# Fitting an antibody to a gamma-butyrobetaine hydroxylase-like domain

How does an antibody grip a surface where exposed strand backbone, greasy side chains and charges lie side by side? Backbone needs hydrogen-bond partners, while hydrocarbon needs cover that does not trap a charge. That is the problem posed by this site on a gamma-butyrobetaine hydroxylase-like N-terminal domain-containing protein from Chloroflexota.

Target sequence: MMNMDRRSTQPPKPANITVDRNSGYLRITWLDGHVSDYSLQWVRSHCPCATCREERRVAALDTDPLRLHSGPPPSTQVAGAELVGNYALRLRWSDGHDSGIFSFEALRRSCPCAACNPDGPPPFLPDY

Starting antibody Fv: VH: EVQLVQSGAEVKKPGSSVKVSCKASGYTITDSAHHWVRQAPGQSLEWIGYIYPGEGRIDYNQKFKNRATLTVDNPTNTAYMELSSLRSEDTAFYYCVNILGTVYYWGQGTLVTVSS VL: DIQLTQSPSTLSASVGDRVTITCRASESEPDFEFIVITWFQQKPGKAPKLLMYANDFLSSGVPSRFSGSGSGTEFTLTISSLQPDDFATYYCQQMQGSMFSFGQGTKVEVK

Computed backbone of the complex, before any changes:
């Protein structure tokens, strides 16, 4: 029977967060024992900050096949990480980008495993 | 009501194998991870491994990787832990453990005694 | 892999005493790592019982004399006024990936 107590519907909270720079992964073990493995490349390309979301919105409207990005691609190397209150993780990338705040709710919803997201993980913040 | 009910105590000779069962009720076994933990008398808790049937994931403590086998039987809602090549040091209580939400559910434990 | 070390291994105490148990997590690499601790109480012949999760949240039915604190690599469980039911062995535990790690236990026994 799927009659879970009310504690099972509470916002997701991590039991462990590990950033592994060598393997390029962010791993979160949740309090319920579920494990989410995010590639740092995917995390960076889906940064939820306002600037990155706007850049993706604009890029999605651009149909020019010859368009080139100015400057080097965003770094996927993490230079630092910190907790934001009890609800989120902030990542600082080696190129100085640090405006991404990744809520645990968004991270859990966007777990890349096939059981959680068989069609692939949604972005951390929903689009329109 | 969530419960984990394990098979009864076993006495085994060195070199043999044991298979401990853990029948789950109150939830569907494919919906969560099932951990196995042992405790020698008077000693600390030691993690053996886990199986998550819905995700098709199995992982073992390296100490047990060549001797432990974790399986499930979905129709009977039962998890199994088999430990082969038993030694006297394997004498312990063996527990199945499941986490639902933030709550840990433990089986009652199965004493496996390995002696000649 | 993270290893947990509890101190003390054994603690003699009387009813009414304030009891503090420490759990220290190893640092394995210079990568960022955040952990929380789960605490279990175990009495002889019984399976461990969940006492506390996420460092300081009491499991349902656990008396308020139990409290937890800590962050980073050092965590504590405190019993503000020890009761007869509290003589037991206490284990800290954490999860990293799918792996459980347990402290070696702290036995709280009658002085």
């Amino acid at each position: 029977m799927m009659n879970m107590d009310r504690r099972s519907t509470q916002p997701p909270k991590p039991a462990n967060i590990t950033v592994d720079r060598n393997s390029g992964y962010l791993r979160i073990t949740w309090l319920d024992g579920h494990v989410s493995d995010y590639s740092l490349q995917w995390v960076r390309s889906h940064c939820p900050c306002a600037t990155c979301r706007e850049e993706r919105r604009v890029a999605a409207l651009d149909t020019d096949p010859l368009r080139l990005h100015s400057g080097p691609p965003p770094s996927t190397q993490v230079a630092g990480a910190e907790l934001v209150g009890n609800y989120a993780l902030r990542l600082r990338w080696s190129d100085g980008h640090d405006s991404g705040i990744f809520s645990f709710e968004a991270l859990r919803r966007s777990c890349p495993c096939a059981a959680c997201n068989p069609d692939g993980p949604p972005p951390f913040l929903p689009d329109y | 009501e969530v419960q984990l009910v394990q098979s009864g105590a076993e006495v085994k000779k060195p070199g043999s194998s044991v298979k401990v069962s853990c029948k789950a009720s109150g939830y569907t076994i494919t919906d969560s991870a099932h951990h196995w933990v042992r405790q020698a008398p008077g000693q600390s808790l030691e993690w053996i491994g886990y199986i998550y049937p819905g995700e098709g994931r199995i992982d073992y403590n390296q100490k047990f990787k060549n001797r432990a086998t974790l399986t499930v039987d979905n129709p009977t809602n039962t998890a199994y832990m088999e430990l082969s090549s038993l030694r006297s040091e394997d004498t312990a209580f063996y527990y199945c453990v499941n986490i639902l939400g933030t709550v840990y559910y433990w089986g009652q434990g199965t004493l496996v005694t390995v002696s000649s | 892999d993270i290893q947990l070390t509890q101190s003390p291994s054994t603690l003699s105490a009387s009813v009414g005493d304030r009891v503090t148990i420490t759990c220290r997590a190893s640092e394995s690499e210079p990568d960022f790592e955040f952990i929380v601790i789960t605490w279990f109480q175990q009495k002889p012949g019984k399976a461990p019982k969940l006492l506390m999760y996420a460092n300081d949240f009491l499991s349902s039915g656990v008396p308020s004399r139990f409290s937890g604190s800590g962050s980073g690599t050092e965590f504590t469980l405190t019993i503000s006024s020890l009761q007869p039911d509290d003589f037991a062995t206490y284990y800290c535990q954490q999860m990293q990936g799918s792996m459980f790690s347990f402290g070696q236990g702290t036995k709280v026994e009658v002085k």

H: and L: mark the antibody's heavy and light chains, and target residues have no prefix. Numbering is sequential along each chain. All structures and outcomes here come from computation, not experiment.

At the start, CDR-L1 pairs with the target's backbone at A15, I17 and V19, while CDR-L3 and the heavy chain gather around T29 to H34. Each design mutates the incumbent, the best design so far, and is compared with it.

## H:Y27→F

Problem: H:Y27, in CDR-H1, makes no lasting contact with the target. What does removing its hydroxyl do?

Solution: The design ranks about level with the start, which remains the incumbent. Phenylalanine finds no partner either, as might be expected outside the interface.

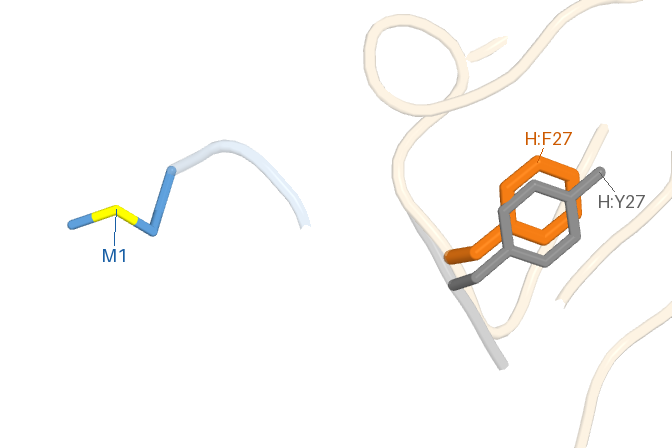
H:Y27→F with target M1; in all close-ups, the old side chain is gray, the new one orange and target residues blue. Each close-up shows one of several predicted models, with close polar atoms joined by dashes; the text follows the consensus of the predictions, so the two can differ.

## L:Q96→K

Problem: L:Q96, in CDR-L3, rests against N16. How does positively charged lysine fare there?

Solution: It scores far above the start and becomes the incumbent. L:K96 still rests on N16, with no new salt bridge. Elsewhere, L:F32 leaves I17 and gains V78, A79 and G80, while L:A54 loses L31. The reseating of L:F32 may contribute, but the contacts at the mutated position do not explain so large a gain.

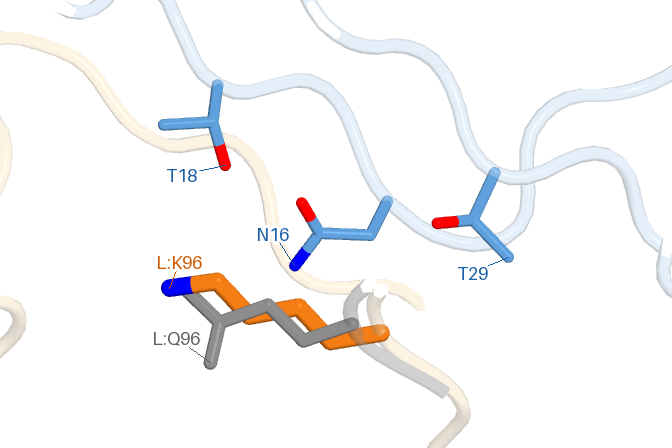
L:Q96→K with target N16, T18 and T29.

## L:M95→I

Problem: L:M95, also in CDR-L3, lies across A15, T29, L31 and G33. What happens with branched isoleucine?

Solution: The mutation is predicted to impair binding and is dropped. Isoleucine keeps A15 and T29 but loses L31 and G33, although L:V36 picks up P14. Methionine's longer, flexible chain probably reaches parts of this loop that isoleucine cannot.

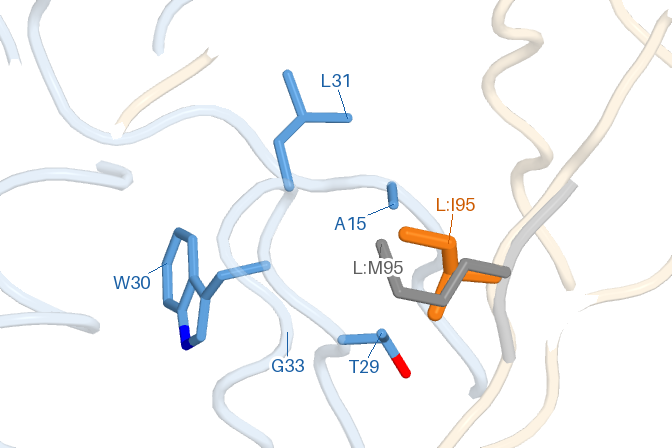
L:M95→I with target A15, T29, W30, L31 and G33.

## H:Y52→G

Problem: H:Y52, in CDR-H2, just grazes H34. What follows from deleting its side chain?

Solution: Predicted binding is essentially unchanged, so the incumbent stays. Glycine has no stable contact, and two hydrogen bonds disappear: H:E55 to H34, and L:S98 to the backbone of G33. Neither the ring nor these bonds appear to count for much.

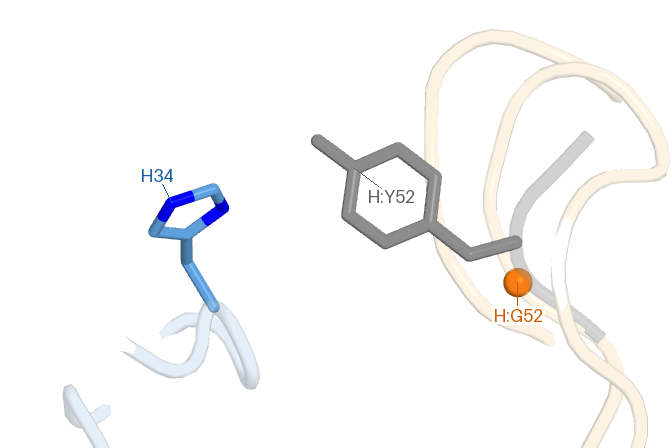
H:Y52→G with target H34.

## H:I99→Y

Problem: H:I99, in CDR-H3, leans on D32. How does a larger, aromatic side chain compare?

Solution: It scores about the same and is not kept. Tyrosine touches L31 as well as D32, while H:Y52 settles against H34 and L:F34 reaches L89. These added contacts bring no evident benefit.

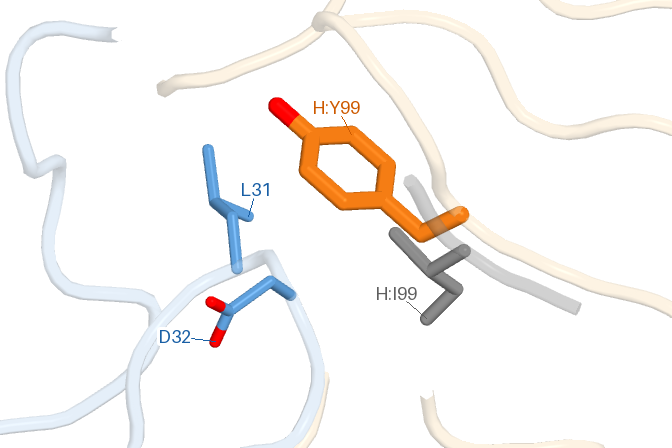
H:I99→Y with target L31 and D32.

## L:F34→I

Problem: L:F34, in CDR-L1, hydrogen-bonds backbone to backbone with I17 and sits against I17, A81, E82 and L83. What does replacing its ring with isoleucine do?

Solution: This design ranks lower, and phenylalanine stays. Isoleucine keeps the backbone bond and the same four neighbors, so the partners alone do not explain the drop. Nearby, L:P30 loses T18, L:F32 loses A81 and L:M95 loses G33, though new contacts form with R7, D20 and L31. A broad ring may fill this largely hydrophobic patch more snugly.

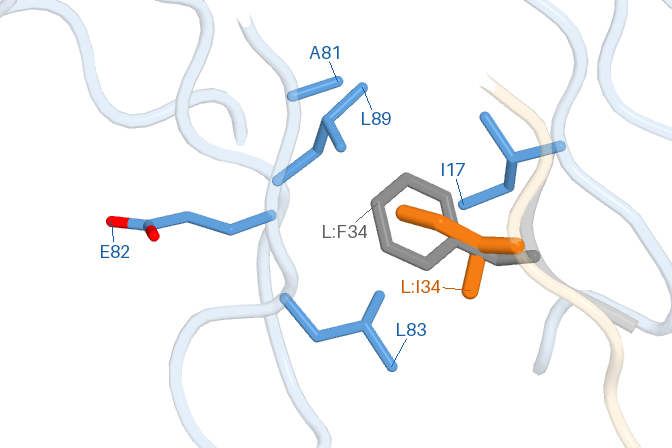
L:F34→I with target I17, A81, E82, L83 and L89.

## L:F32→L

Problem: L:F32, in the same loop, pairs with the backbone of V19 and covers V19, R21 and V78 through A81. How does leucine do in its place?

Solution: Little change in affinity is expected, and the incumbent holds. Leucine keeps the backbone bond and all those neighbors except V78 and A79. L:E33 gains a hydrogen bond to T18 as L:P30 loses contact with it. A smaller hydrophobe seems sufficient here, which weakens the idea that reaching V78 and A79 explains the gain from L:Q96→K.

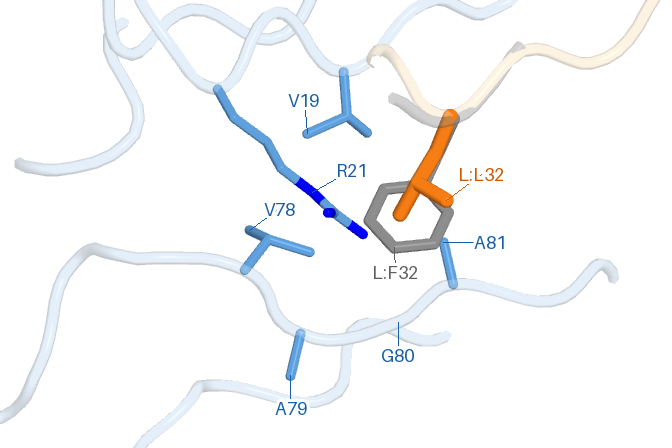
L:F32→L with target V19, R21 and V78 through A81.

## L:F34→M

Problem: L:F34 still bonds to the I17 backbone and contacts I17, A81, E82 and L83. What about flexible methionine?

Solution: The mutation is expected to reduce affinity and is discarded. Methionine retains I17, its backbone bond and L83, and adds P14 and a backbone hydrogen bond to N16, but gives up A81 and E82. L:F32 shifts from V78–G80 toward I17, and L:D31 gains a backbone bond with V19. With both isoleucine and methionine falling short, the flat, rigid ring probably matters beyond simple greasiness.

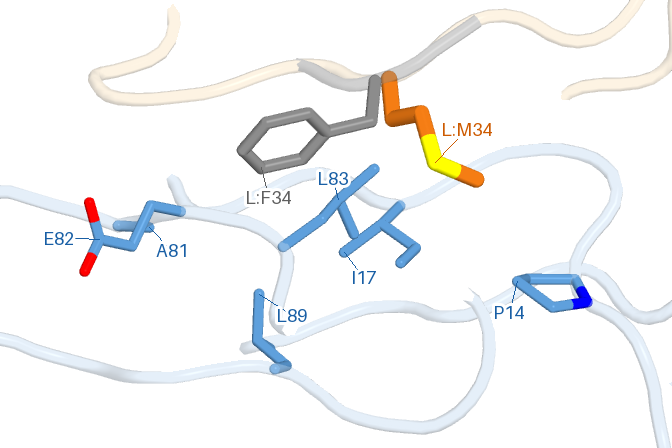
L:F34→M with target P14, I17, A81, E82, L83 and L89.

## L:V36→F

Problem: L:V36, further along CDR-L1, touches A15 and pairs with its backbone. How does the site respond to phenylalanine?

Solution: The mutation is predicted to improve binding, and the new incumbent carries it alongside L:Q96→K. L:F36 preserves both A15 interactions and extends to P14, I17 and L83. In addition, L:F34 reaches L89, L:Y53 meets L31 and L:F57 meets N86. The ring likely buries hydrophobic surface that valine leaves open, sharing I17 and L83 with L:F34.

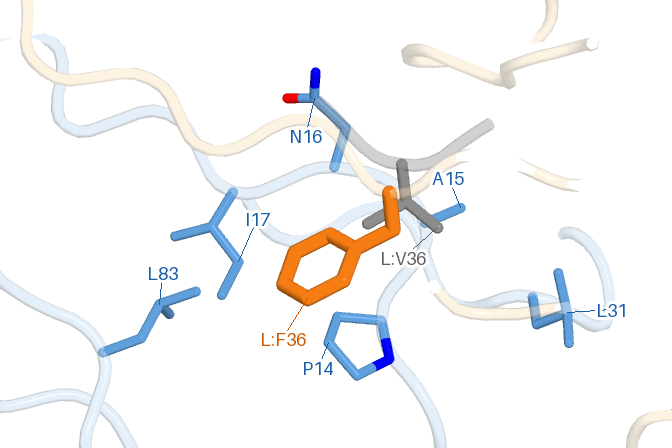
L:V36→F with target P14, A15, N16, I17, L31 and L83.

## H:G101→V

Problem: H:G101, in CDR-H3, only brushes L31 and D32. What does adding a valine side chain do?

Solution: The two designs rank about equally, so glycine stays. Valine contacts Q10 instead, a polar neighbor that probably offers little hydrophobic surface to bury.

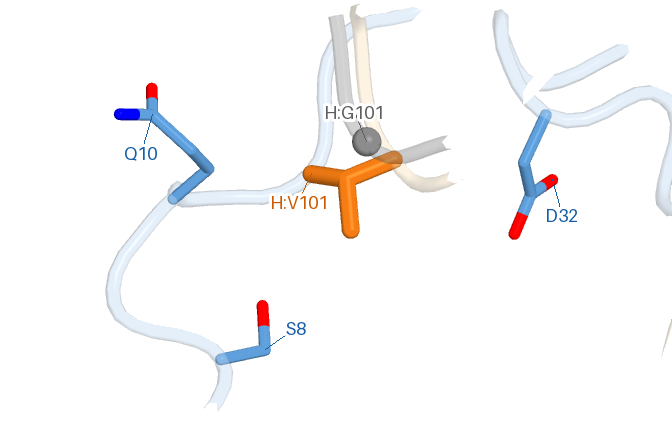
H:G101→V with target S8, Q10 and D32.

## L:G97→Y

Problem: L:G97, in CDR-L3, hydrogen-bonds to T29 through its backbone. What happens when it becomes bulky tyrosine?

Solution: No real change in binding is predicted, and the mutation is set aside. The T29 bond survives and the ring lies against R27. There appears to be room for it, but little reward.

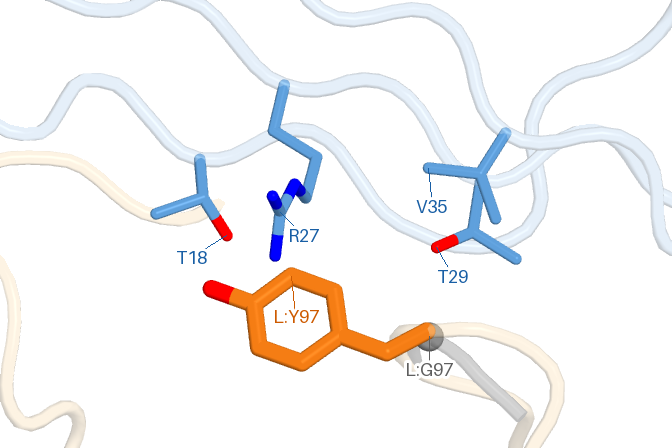
L:G97→Y with target T18, R27, T29 and V35.

## L:Y53→G

Problem: L:Y53, a framework residue, presses against K13 and L31. How does the design fare with glycine there?

Solution: It scores on a par with the incumbent, which is retained. Glycine scarcely reaches L31, L:A54 takes up contact with K13, and L:F57 loses N86. The tyrosine and the N86 contact seem dispensable, suggesting that the gain from L:V36→F comes mainly from elsewhere, perhaps that ring's own packing.

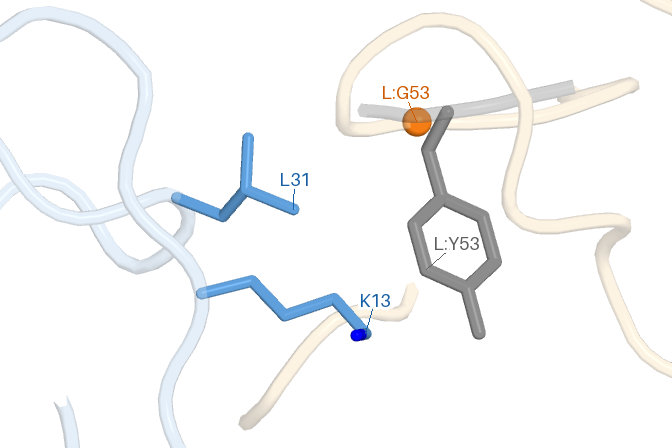
L:Y53→G with target K13 and L31.

## L:G97→V

Problem: L:G97 still holds T29 by its backbone alone. How does valine, branched close to that backbone, compare?

Solution: Expected affinity hardly moves, and glycine is kept. The T29 bond persists, and H:T102 gains a hydrogen bond to Q10. Glycine, tyrosine and valine all make the T29 bond, which may be why they perform alike.

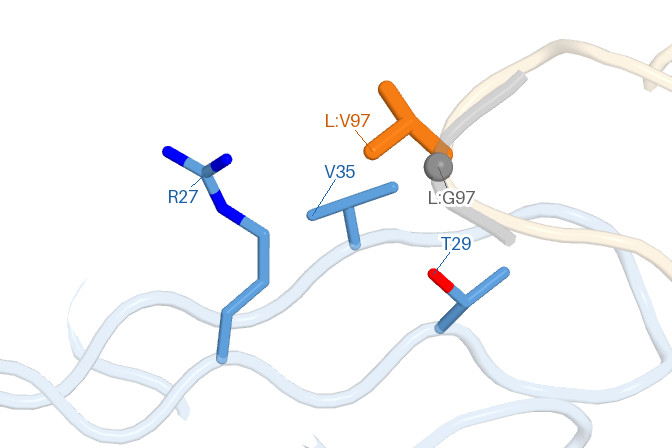
L:G97→V with target R27, T29 and V35.

## H:Y104→F

Problem: H:Y104, in CDR-H3, has no consistent partner on the target. What is the effect of losing its hydroxyl?

Solution: The design ranks neither clearly higher nor lower, leaving the incumbent in place. Phenylalanine contacts L31, but that addition apparently counts for little.

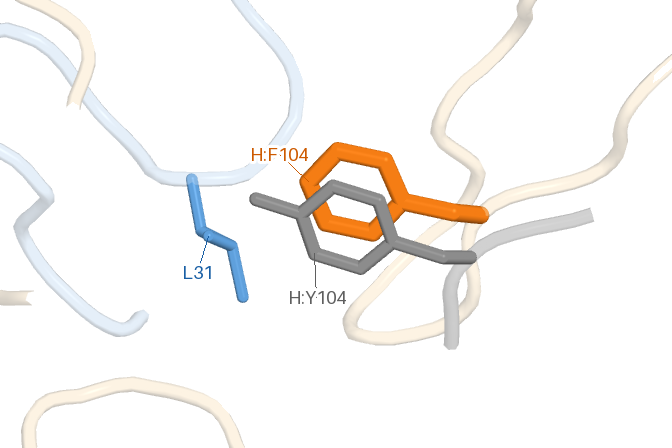
H:Y104→F with target L31.

## What this target wants

The best design is L:Q96→K + L:V36→F. It ranks far higher than the start, and its interface is predicted with confidence.

Final sequence: VH: EVQLVQSGAEVKKPGSSVKVSCKASGYTITDSAHHWVRQAPGQSLEWIGYIYPGEGRIDYNQKFKNRATLTVDNPTNTAYMELSSLRSEDTAFYYCVNILGTVYYWGQGTLVTVSS VL: DIQLTQSPSTLSASVGDRVTITCRASESEPDFEFIFITWFQQKPGKAPKLLMYANDFLSSGVPSRFSGSGSGTEFTLTISSLQPDDFATYYCQQMKGSMFSFGQGTKVEVK

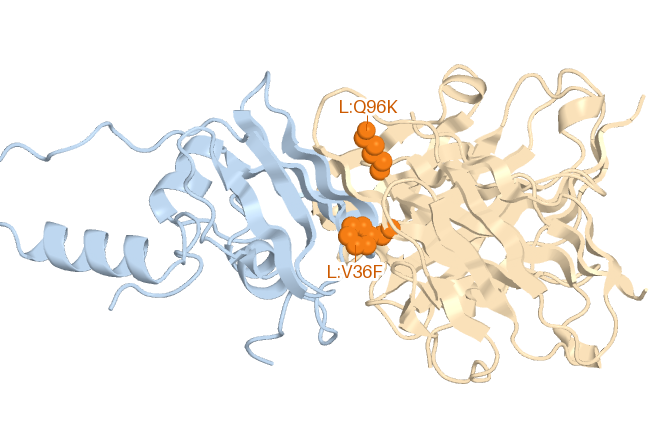
The whole final complex, with the target pale blue, the antibody pale orange and the side chains that differ from the start as orange spheres.

The predictions favor an interface carried by the light chain. CDR-L1 pairs with the backbone of A15, I17 and V19 through L:F36, L:F34 and L:F32. Phenylalanine is preferred at L:34 and L:36, where the rings jointly cover I17 and L83, while L:32 accepts either phenylalanine or leucine.

In CDR-L3, the predictions favor long, flexible methionine at L:95, spanning A15, T29, L31 and G33. They strongly favor lysine over glutamine at L:96, beside N16, for reasons that remain unclear. L:97 supplies a backbone bond and tolerates varied side chains.

The changes to avoid are swapping L:F34 for isoleucine or methionine, and L:M95 for isoleucine. The heavy-chain mutations tried and the loss of L:Y53 make little predicted difference, so an extra contact is not by itself a reason to expect tighter binding.